# Nanobody substitutions at a helix and loop of ThiS

The binder, a nanobody, covered a patch of the thiamine biosynthesis protein ThiS from Aquabacterium: a short helix bearing acidic and aliphatic side chains, the loops at its ends, and a neighboring strand. All structures and binding effects described here were predicted by computation, and none was measured.

Target sequence: MPASAGGRHPFTRQDHVMSHSDELTIHTDRGPLTLRAGSTLADAVDLVLAGTDRDPASVATAVNGGFVPRDARARHVLADGDAVLCFSPITGG

Starting nanobody: QVQLVESGGGLVQAGGSLRLSCAASGLTYVLRLMGWFRQAPGKEREFVAAITSGGGTNYADSVKGRFTISRDNSKNTQYLQMNSLKPEDTAVYYCAASDPYSRGRPNGFDYWGQGTQVTVSS

This is the structural model for those sequences.
């Protein structure tokens, strides 16, 4: 099906087999979180760290085992079922 | 100067519902993160719920499925719908919010309201 952006490909959201909402679930250290479709890793980090003593700038992040640098979080669009980990890298002795 | 004002607290029987509101004033921009905390007598303040400007939400396990946080960015207002209330939900509820430019605050929140009392009787 054609997409409408920049081309002649109009389509509706009903052309895709999706869940019955524009929500997605990610899996984190704080358990599953519900986000809206189009949410980014930056959104997820804000939510995971809310109410904790950790700063988004002080953590490293991985999505499905792949490191995502801090400056890419706002552009990293999440998908339903993604595993998001926030951690502090430790240089061991 | 950003000011947060809570409303909607009160006394309710167990099983009942309340809706808290928090209006932010003194700003011309959309707050990045908004949320609710609560503190029962003799206990530490605990996280209840948070919502991003894009609508993503997180809830404490103790309130999942019963509480719903929402926000209206055009009014700089957030809401906490509290259903199926239990006596253990009795606490002072605090509205919280962060700037888009928050710089290293540990809990991610720069502004706090004065709190509104919620009392759930059995």
């Amino acid at each position: 099906m054609p997409a409408s952006a920049g081309g002649r490909h109009p389509f509706t959201r009903q052309d895709h087999v999706m869940s019955h909402s524009d929500e997605l679930t990610i899996h984190t250290d704080r358990g599953p979180l519900t986000l809206r479709a189009g949410s980014t890793l930056a959104d997820a980090v804000d939510l995971v760290l809310a109410g904790t003593d950790r700063d988004p700038a002080s953590v490293a992040t991985a999505v499905n085992g792949g490191f995502v640098p801090r400056d890419a979080r706002a552009r990293h669009v999440l998908a339903d079922g993604d595993a998001v980990l926030c951690f502090s890298p430790i240089t061991g002795g | 100067q950003v000011q947060l004002v809570e409303s909607g607290g009160g006394l309710v029987q167990a099983g009942g519902s309340l809706r808290l509101s928090c209006a932010a004033s003194g700003l011309t921009y959309v707050l990045r993160l908004m949320g609710w905390f609560r503190q029962a007598p003799g206990k530490e303040r605990e996280f209840v719920a948070a919502i991003t400007s894009g609508g993503g939400t997180n809830y404490a396990d103790s309130v999942k499925g019963r509480f719903t946080i929402s926000r209206d960015n055009s009014k700089n207002t957030q809401y906490l719908q509290m259903n199926s209330l239990k006596p253990e939900d009795t606490a002072v509820y605090y509205c919280a919010a962060s700037d888009p430019y928050s710089r290293g605050r540990p809990n991610g929140f720069d502004y706090w309201g004065q709190g509104t009392q919620v009392t759930v009787s059995s």

Residues were numbered sequentially along each chain, not by an antibody scheme. At the start, binder Arg32 formed a salt bridge with target Asp46, and CDR2 lay against target Leu33, Thr34 and Leu47. Binder framework residues Phe37 and Phe47 together covered target Ala50 and Gly51, while CDR3 hydrogen-bonded to the loop after the helix. Each mutant was made from the template, the best design up to that point, and compared with it.

## Gly56Phe

With Gly56Phe in CDR2, the predicted association with the target deteriorated sharply. The glycine had only grazed target Thr34, Leu35 and Leu47, and the mutant could not be placed reliably. There was probably too little room for a ring where strand and helix met.

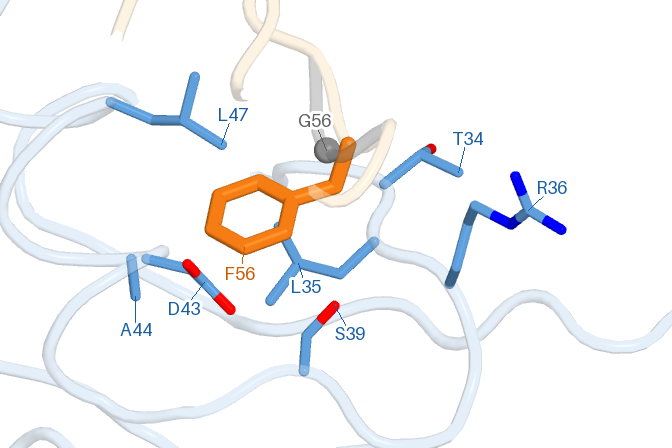
Gly56Phe laid onto the template's pose, with the old residue in gray, the new side chain in orange and target residues, including Thr34, Leu35 and Leu47, in blue. Dashes in these pictures mark polar contacts in a single prediction; the description keeps to bonds found in a majority of the models.

## Arg32Tyr

In the presence of Arg32Tyr in CDR1, modelled binding appeared diminished. The arginine had paired with target Asp46, whereas the mutant had no dependable binding geometry. Tyrosine can donate a hydrogen bond but has no positive charge, so loss of the salt bridge was a plausible cause.

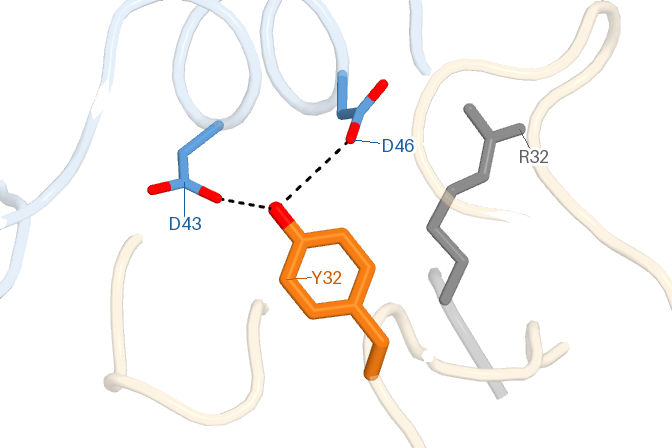
Arg32Tyr beside target Asp43 and Asp46.

## Arg32Ile

The computed effect of Arg32Ile was unfavorable for binding. This substitution also removed the charged partner of target Asp46, and the resulting complex was uncertain. A short hydrocarbon side chain presumably had nothing to offer the carboxylate.

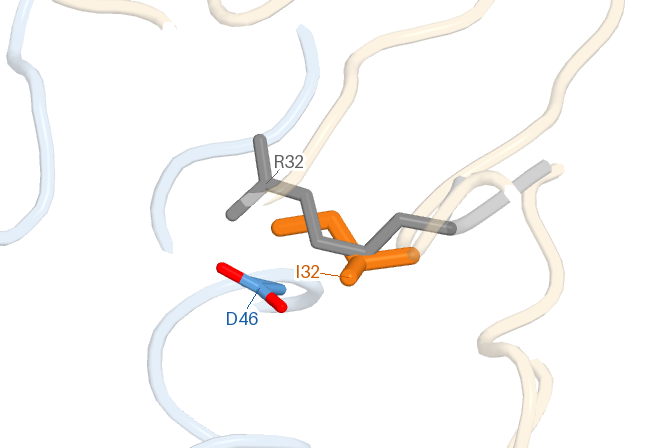
Arg32Ile beside target Asp46.

## Pro106Glu

The predicted effect of Pro106Glu in CDR3 was that binding got neither stronger nor weaker. The proline had skimmed the target loop from Thr52 to Asp55, and the glutamate made no persistent contact. Neither side chain seemed to contribute much, and the template kept its proline.

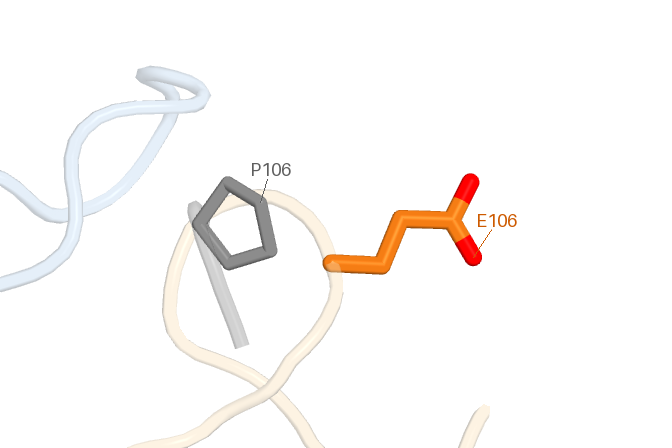
Pro106Glu, with the template laid onto the mutant's pose and no target residue near enough to draw.

## Asn107Leu

With Asn107Leu in CDR3, the modelled association improved. Leucine kept the asparagine's main-chain hydrogen bonds to the backbone of target Gly51 and Thr52, and added packing against Gly51. Elsewhere, binder Leu33 came to rest against target Asp46. A glycine leaves its backbone exposed, and leucine may have had a suitable shape to cover it without disturbing those bonds. This mutant became the template.

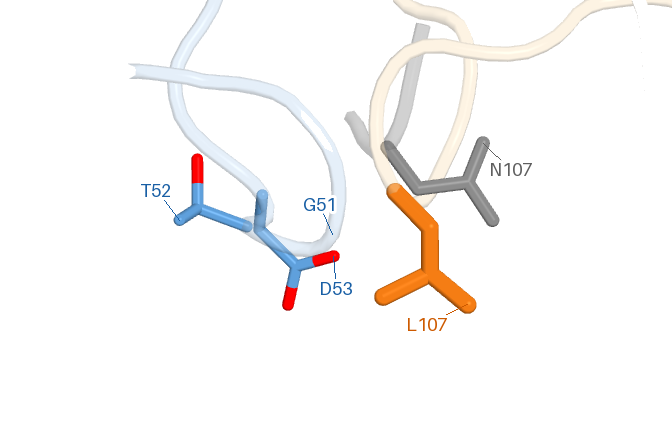
Asn107Leu with target Gly51, Thr52 and Asp53.

## Asn58Ser

In the presence of Asn58Ser in CDR2, predicted binding appeared essentially unaffected. The asparagine had lain against target Leu33 and Leu47 and hydrogen-bonded to the Leu47 backbone. Serine retained only the Leu47 packing, while binder Thr52 gained a contact with target Asp43, which may have offset the losses. The substitution was not carried forward.

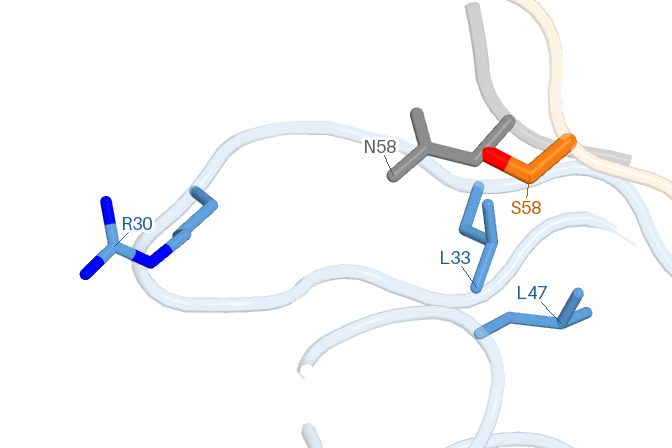
Asn58Ser with target Arg30, Leu33 and Leu47.

## Gly56Glu

Gly56Glu was computed to be strongly unfavorable for binding. The glycine's light contacts with target Thr34, Leu35 and Leu47 gave way to a poorly defined complex. Glutamate and phenylalanine differ greatly in chemistry, so their similar outcomes suggested that added volume was the problem.

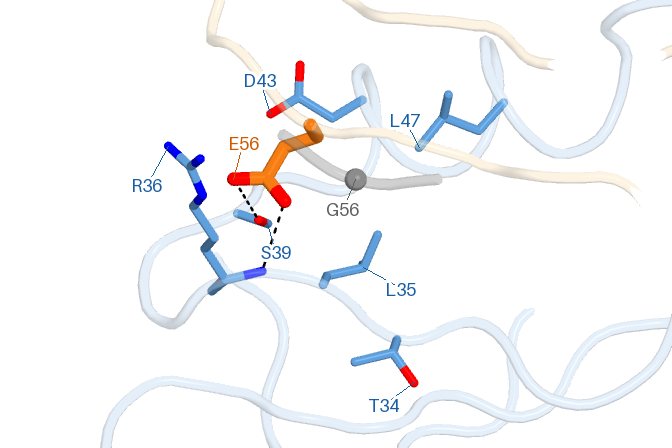
Gly56Glu among target residues including Thr34, Leu35, Asp43 and Leu47.

## Gly54Trp

The expected effect of Gly54Trp in CDR2 was that binding got much weaker. The glycine had made only glancing contact with target Arg36, and the mutant found no convincing position on the target. A broad, rigid, uncharged ring may have been a poor match for this polar edge of the site.

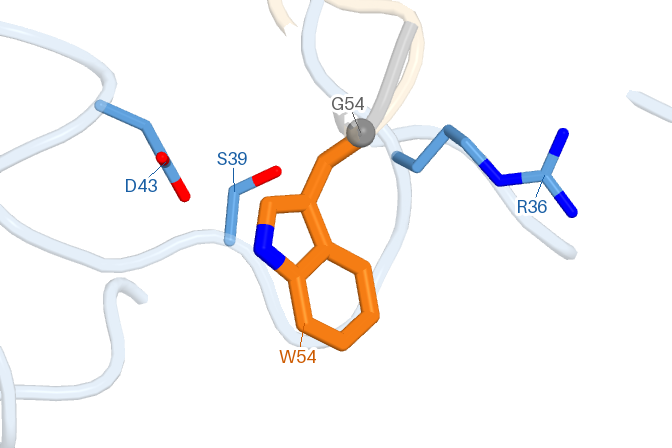
Gly54Trp near target Arg36, Ser39 and Asp43.

## Leu33Phe

With Leu33Phe in CDR1, the computed association deteriorated markedly. Binder Leu33 had rested against target Asp46, but the mutant's placement was unreliable. Both side chains are hydrophobic, so the larger, flatter ring probably fitted badly against the helix.

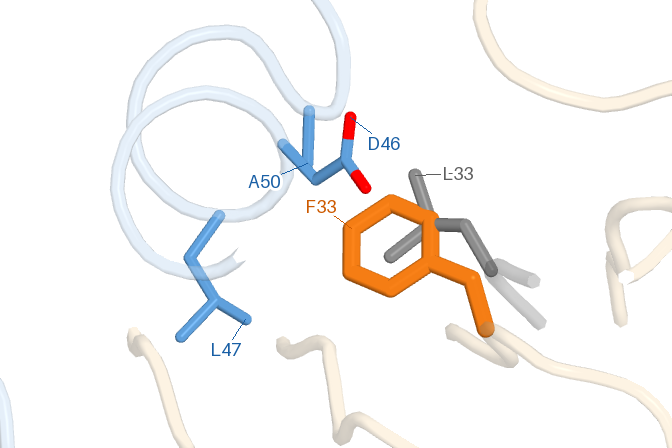
Leu33Phe with target Asp46, Leu47 and Ala50.

## Ala50Leu

In the presence of Ala50Leu in CDR2, predicted binding appeared greatly diminished. The binder's alanine had just reached target Leu47 and Ala50, and no trustworthy complex emerged with leucine. Its sparse contacts evidently did not mean that there was a cavity able to take three more carbons.

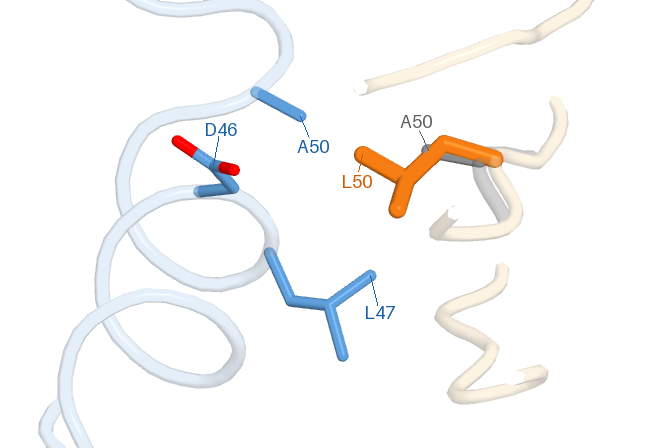
Ala50Leu laid onto the template's pose, with target Asp46, Leu47 and Ala50.

## Gly56His

The modelled effect of Gly56His was highly unfavorable for binding. Where glycine had sat lightly against target Thr34, Leu35 and Leu47, histidine left the binding mode unresolved. A polar ring thus fared like a nonpolar one, consistent with a shortage of space.

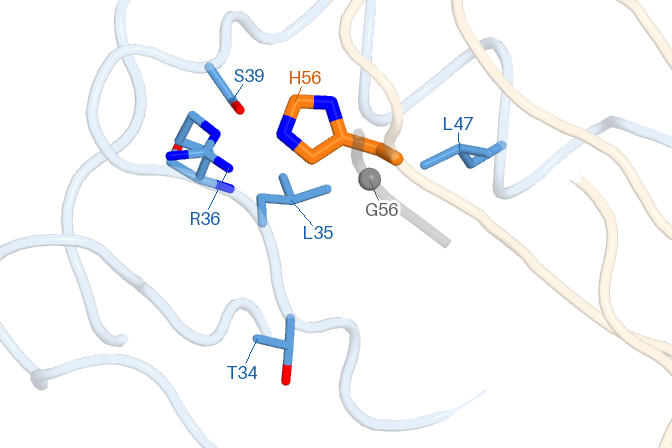
Gly56His among target residues including Thr34, Leu35 and Leu47.

## Phe109Leu

The predicted effect of Phe109Leu in CDR3 was that binding got far weaker. In the template, the phenylalanine had pressed against target Ala50, whereas the mutant had no well-supported orientation. Leucine may have lacked the reach to cover that methyl group, or the ring may have helped hold CDR3 in shape.

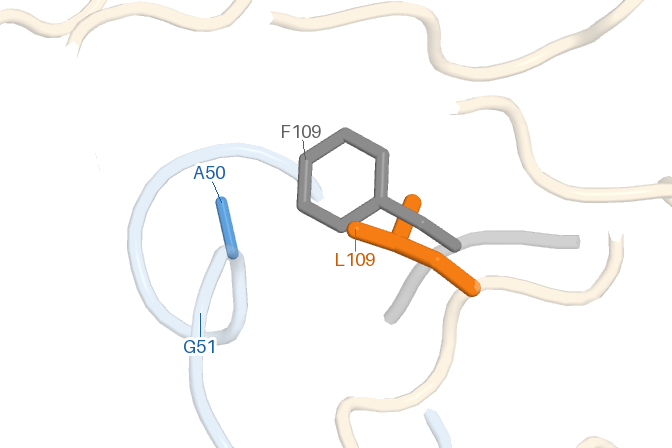
Phe109Leu beside target Ala50 and Gly51.

## Gly56Lys

With Gly56Lys, the modelled association deteriorated severely. No reliable arrangement replaced the glycine's approach to target Thr34, Leu35 and Leu47. Aromatic, acidic and basic side chains had all been costly here, suggesting that the position depended on glycine's small size or its unusual backbone freedom.

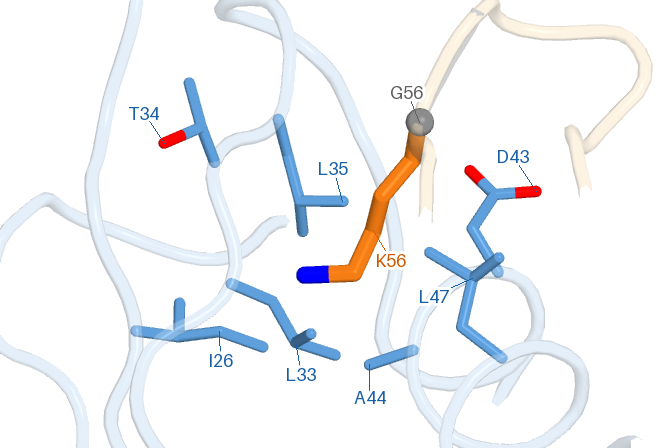
Gly56Lys laid onto the template's pose, with target residues including Leu33, Thr34, Leu35 and Leu47.

## Gly108Tyr

In the presence of Gly108Tyr in CDR3, computed binding appeared enhanced. The glycine had scarcely met target Thr52. Tyrosine hydrogen-bonded to target Asp46, packed against Asp46, Leu49, Ala50 and Pro56, and formed a main-chain hydrogen bond with the target's Thr52 backbone. Binder Leu107 also gained a backbone hydrogen bond to target Asp53.

Tyrosine probably suited this spot because its ring could cover the nonpolar surface between helix and loop while its hydroxyl could reach a carboxylate. The substitution joined Asn107Leu in the template.

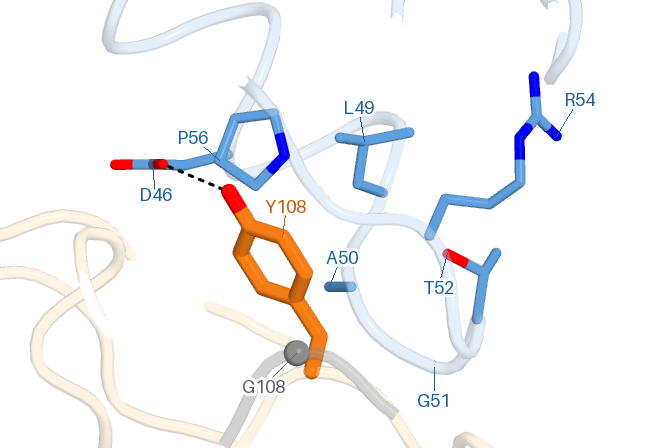
Gly108Tyr with target residues including Asp46, Leu49, Ala50, Thr52 and Pro56.

## Gly54Glu

Gly54Glu was predicted to be very unfavorable for binding. The glycine had brushed target Arg36, a possible partner for an acid, yet the mutant gave no credible complex. Repulsion from nearby target Asp43 may have outweighed any such attraction.

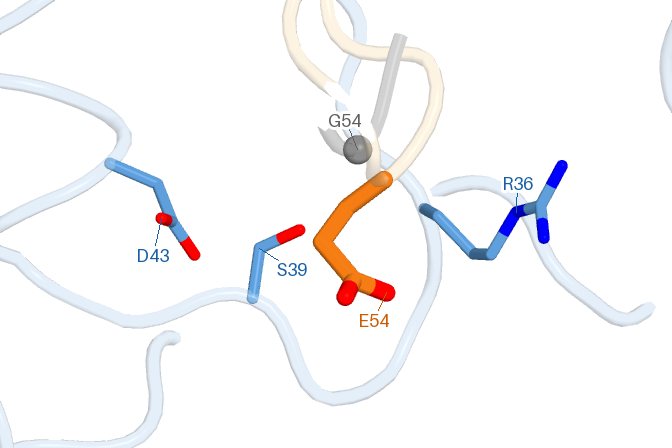
Gly54Glu near target Arg36, Ser39 and Asp43.

## Arg32Val

The expected effect of Arg32Val was that binding got much weaker. Valine could not reproduce the salt bridge to target Asp46, and the binder's position became uncertain. Together with the tyrosine and isoleucine mutants, made on an earlier template, this pointed to a need for arginine's charge and reach.

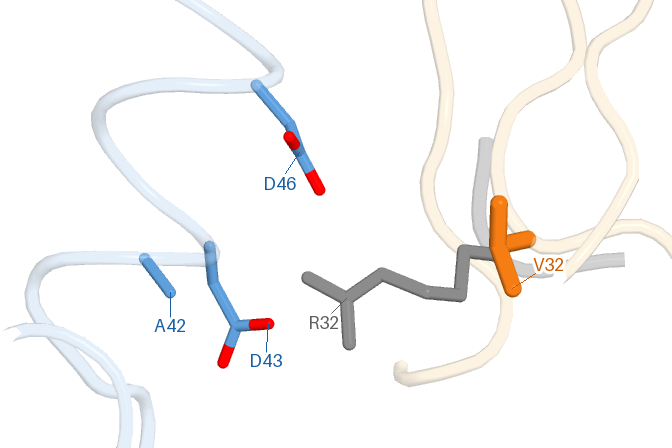
Arg32Val with target Ala42, Asp43 and Asp46.

## Gly54Arg

With Gly54Arg, the predicted association improved. In place of the glycine's marginal contact with target Arg36, arginine formed a salt bridge with target Asp43. The position therefore had room for a large side chain, and the contrast with tryptophan and glutamate suggested a preference for a flexible one with a positive tip. The substitution was added to the template.

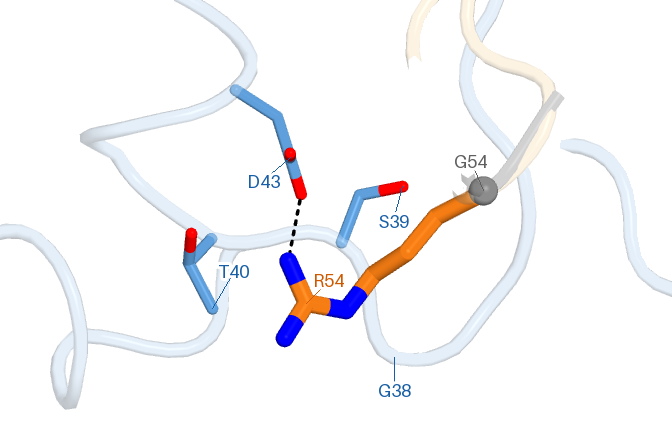
Gly54Arg with target Gly38, Ser39, Thr40 and Asp43.

## Arg54Ala

In the presence of Arg54Ala, modelled binding appeared diminished. The salt bridge disappeared, leaving only faint contacts with target Arg36, Ser39 and Asp43. This supported the inference that the earlier gain came from the charge pair rather than from simply replacing glycine. The template kept its arginine.

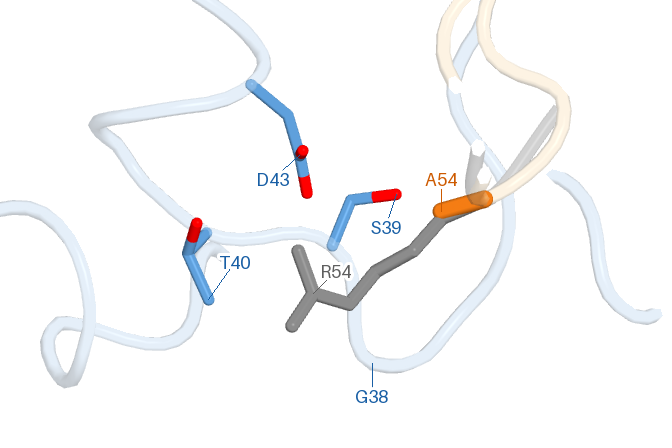
Arg54Ala with target Gly38, Ser39, Thr40 and Asp43.

## Leu107Ile

The computed effect of Leu107Ile was strongly unfavorable for binding. Leucine had lain against target Gly51 and made backbone hydrogen bonds with Gly51 and Asp53, but isoleucine held no lasting contact. Binder Tyr108 also lost its backbone bond to target Thr52, and binder Arg32 and Phe109 lost their packing against target Asp46 and Ala50, respectively. Unlike leucine and asparagine, isoleucine branches next to the backbone, which may have pushed this stretch of CDR3 out of alignment. Leucine was retained.

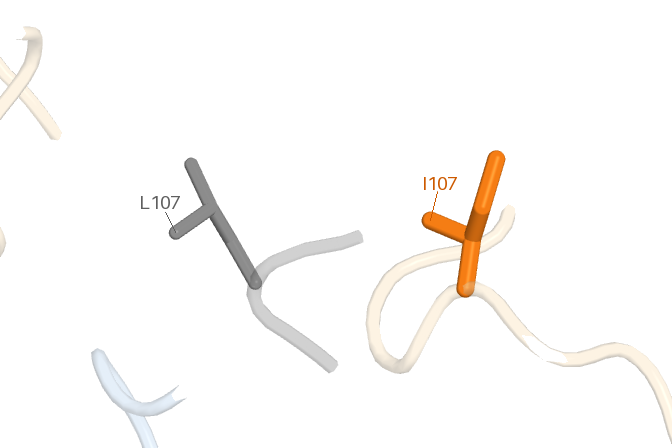
Leu107Ile, with the template laid onto the mutant's pose and no target residue near enough to draw.

## Asn107Leu, Gly108Tyr and Gly54Arg together

The best design carried these three substitutions. It was predicted to bind far better than the starting nanobody, and its interface was modelled with confidence.

Final nanobody: QVQLVESGGGLVQAGGSLRLSCAASGLTYVLRLMGWFRQAPGKEREFVAAITSRGGTNYADSVKGRFTISRDNSKNTQYLQMNSLKPEDTAVYYCAASDPYSRGRPLYFDYWGQGTQVTVSS

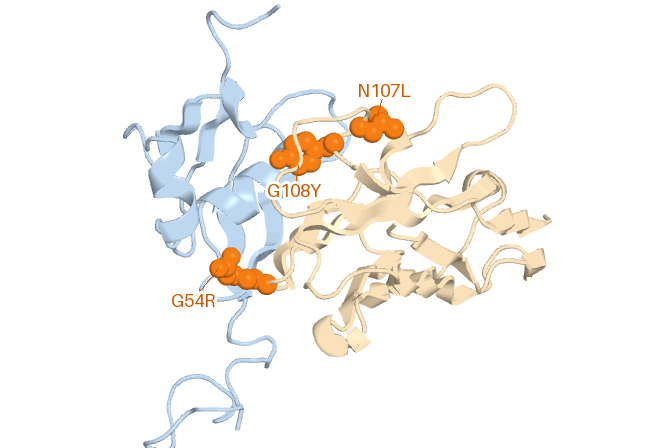
The whole final complex, with the target in pale blue, the binder in pale orange and the side chains from Gly54Arg, Asn107Leu and Gly108Tyr as orange spheres.

## What this surface wanted from a binder

The predictions favored long, positive side chains facing the target's aspartates, with binder Arg32, Arg54 and Arg103 paired to Asp46, Asp43 and Asp55, respectively. They also favored a CDR3 hydrogen-bonded along the target loop from Gly51 to Asp53. Within it, the preferred residues were leucine at 107 over target Gly51, tyrosine at 108 between target Asp46 and Pro56, and phenylalanine at 109 on target Ala50. Binder Leu33, Phe37, Phe47, Thr52 and Asn58 supplied further packing, and binder Thr57 paired with the backbone of target Thr34. Several of these residues, including Arg103, were never varied, so their individual importance remained untested.

Serine at binder position 58 and glutamate at 106 were tolerated without gain. The predictions favored keeping binder Gly56 and Ala50 small, and they argued against an uncharged residue at 32, tryptophan or glutamate at 54, and seemingly conservative hydrophobic swaps that changed the side chain's shape at 33, 107 or 109.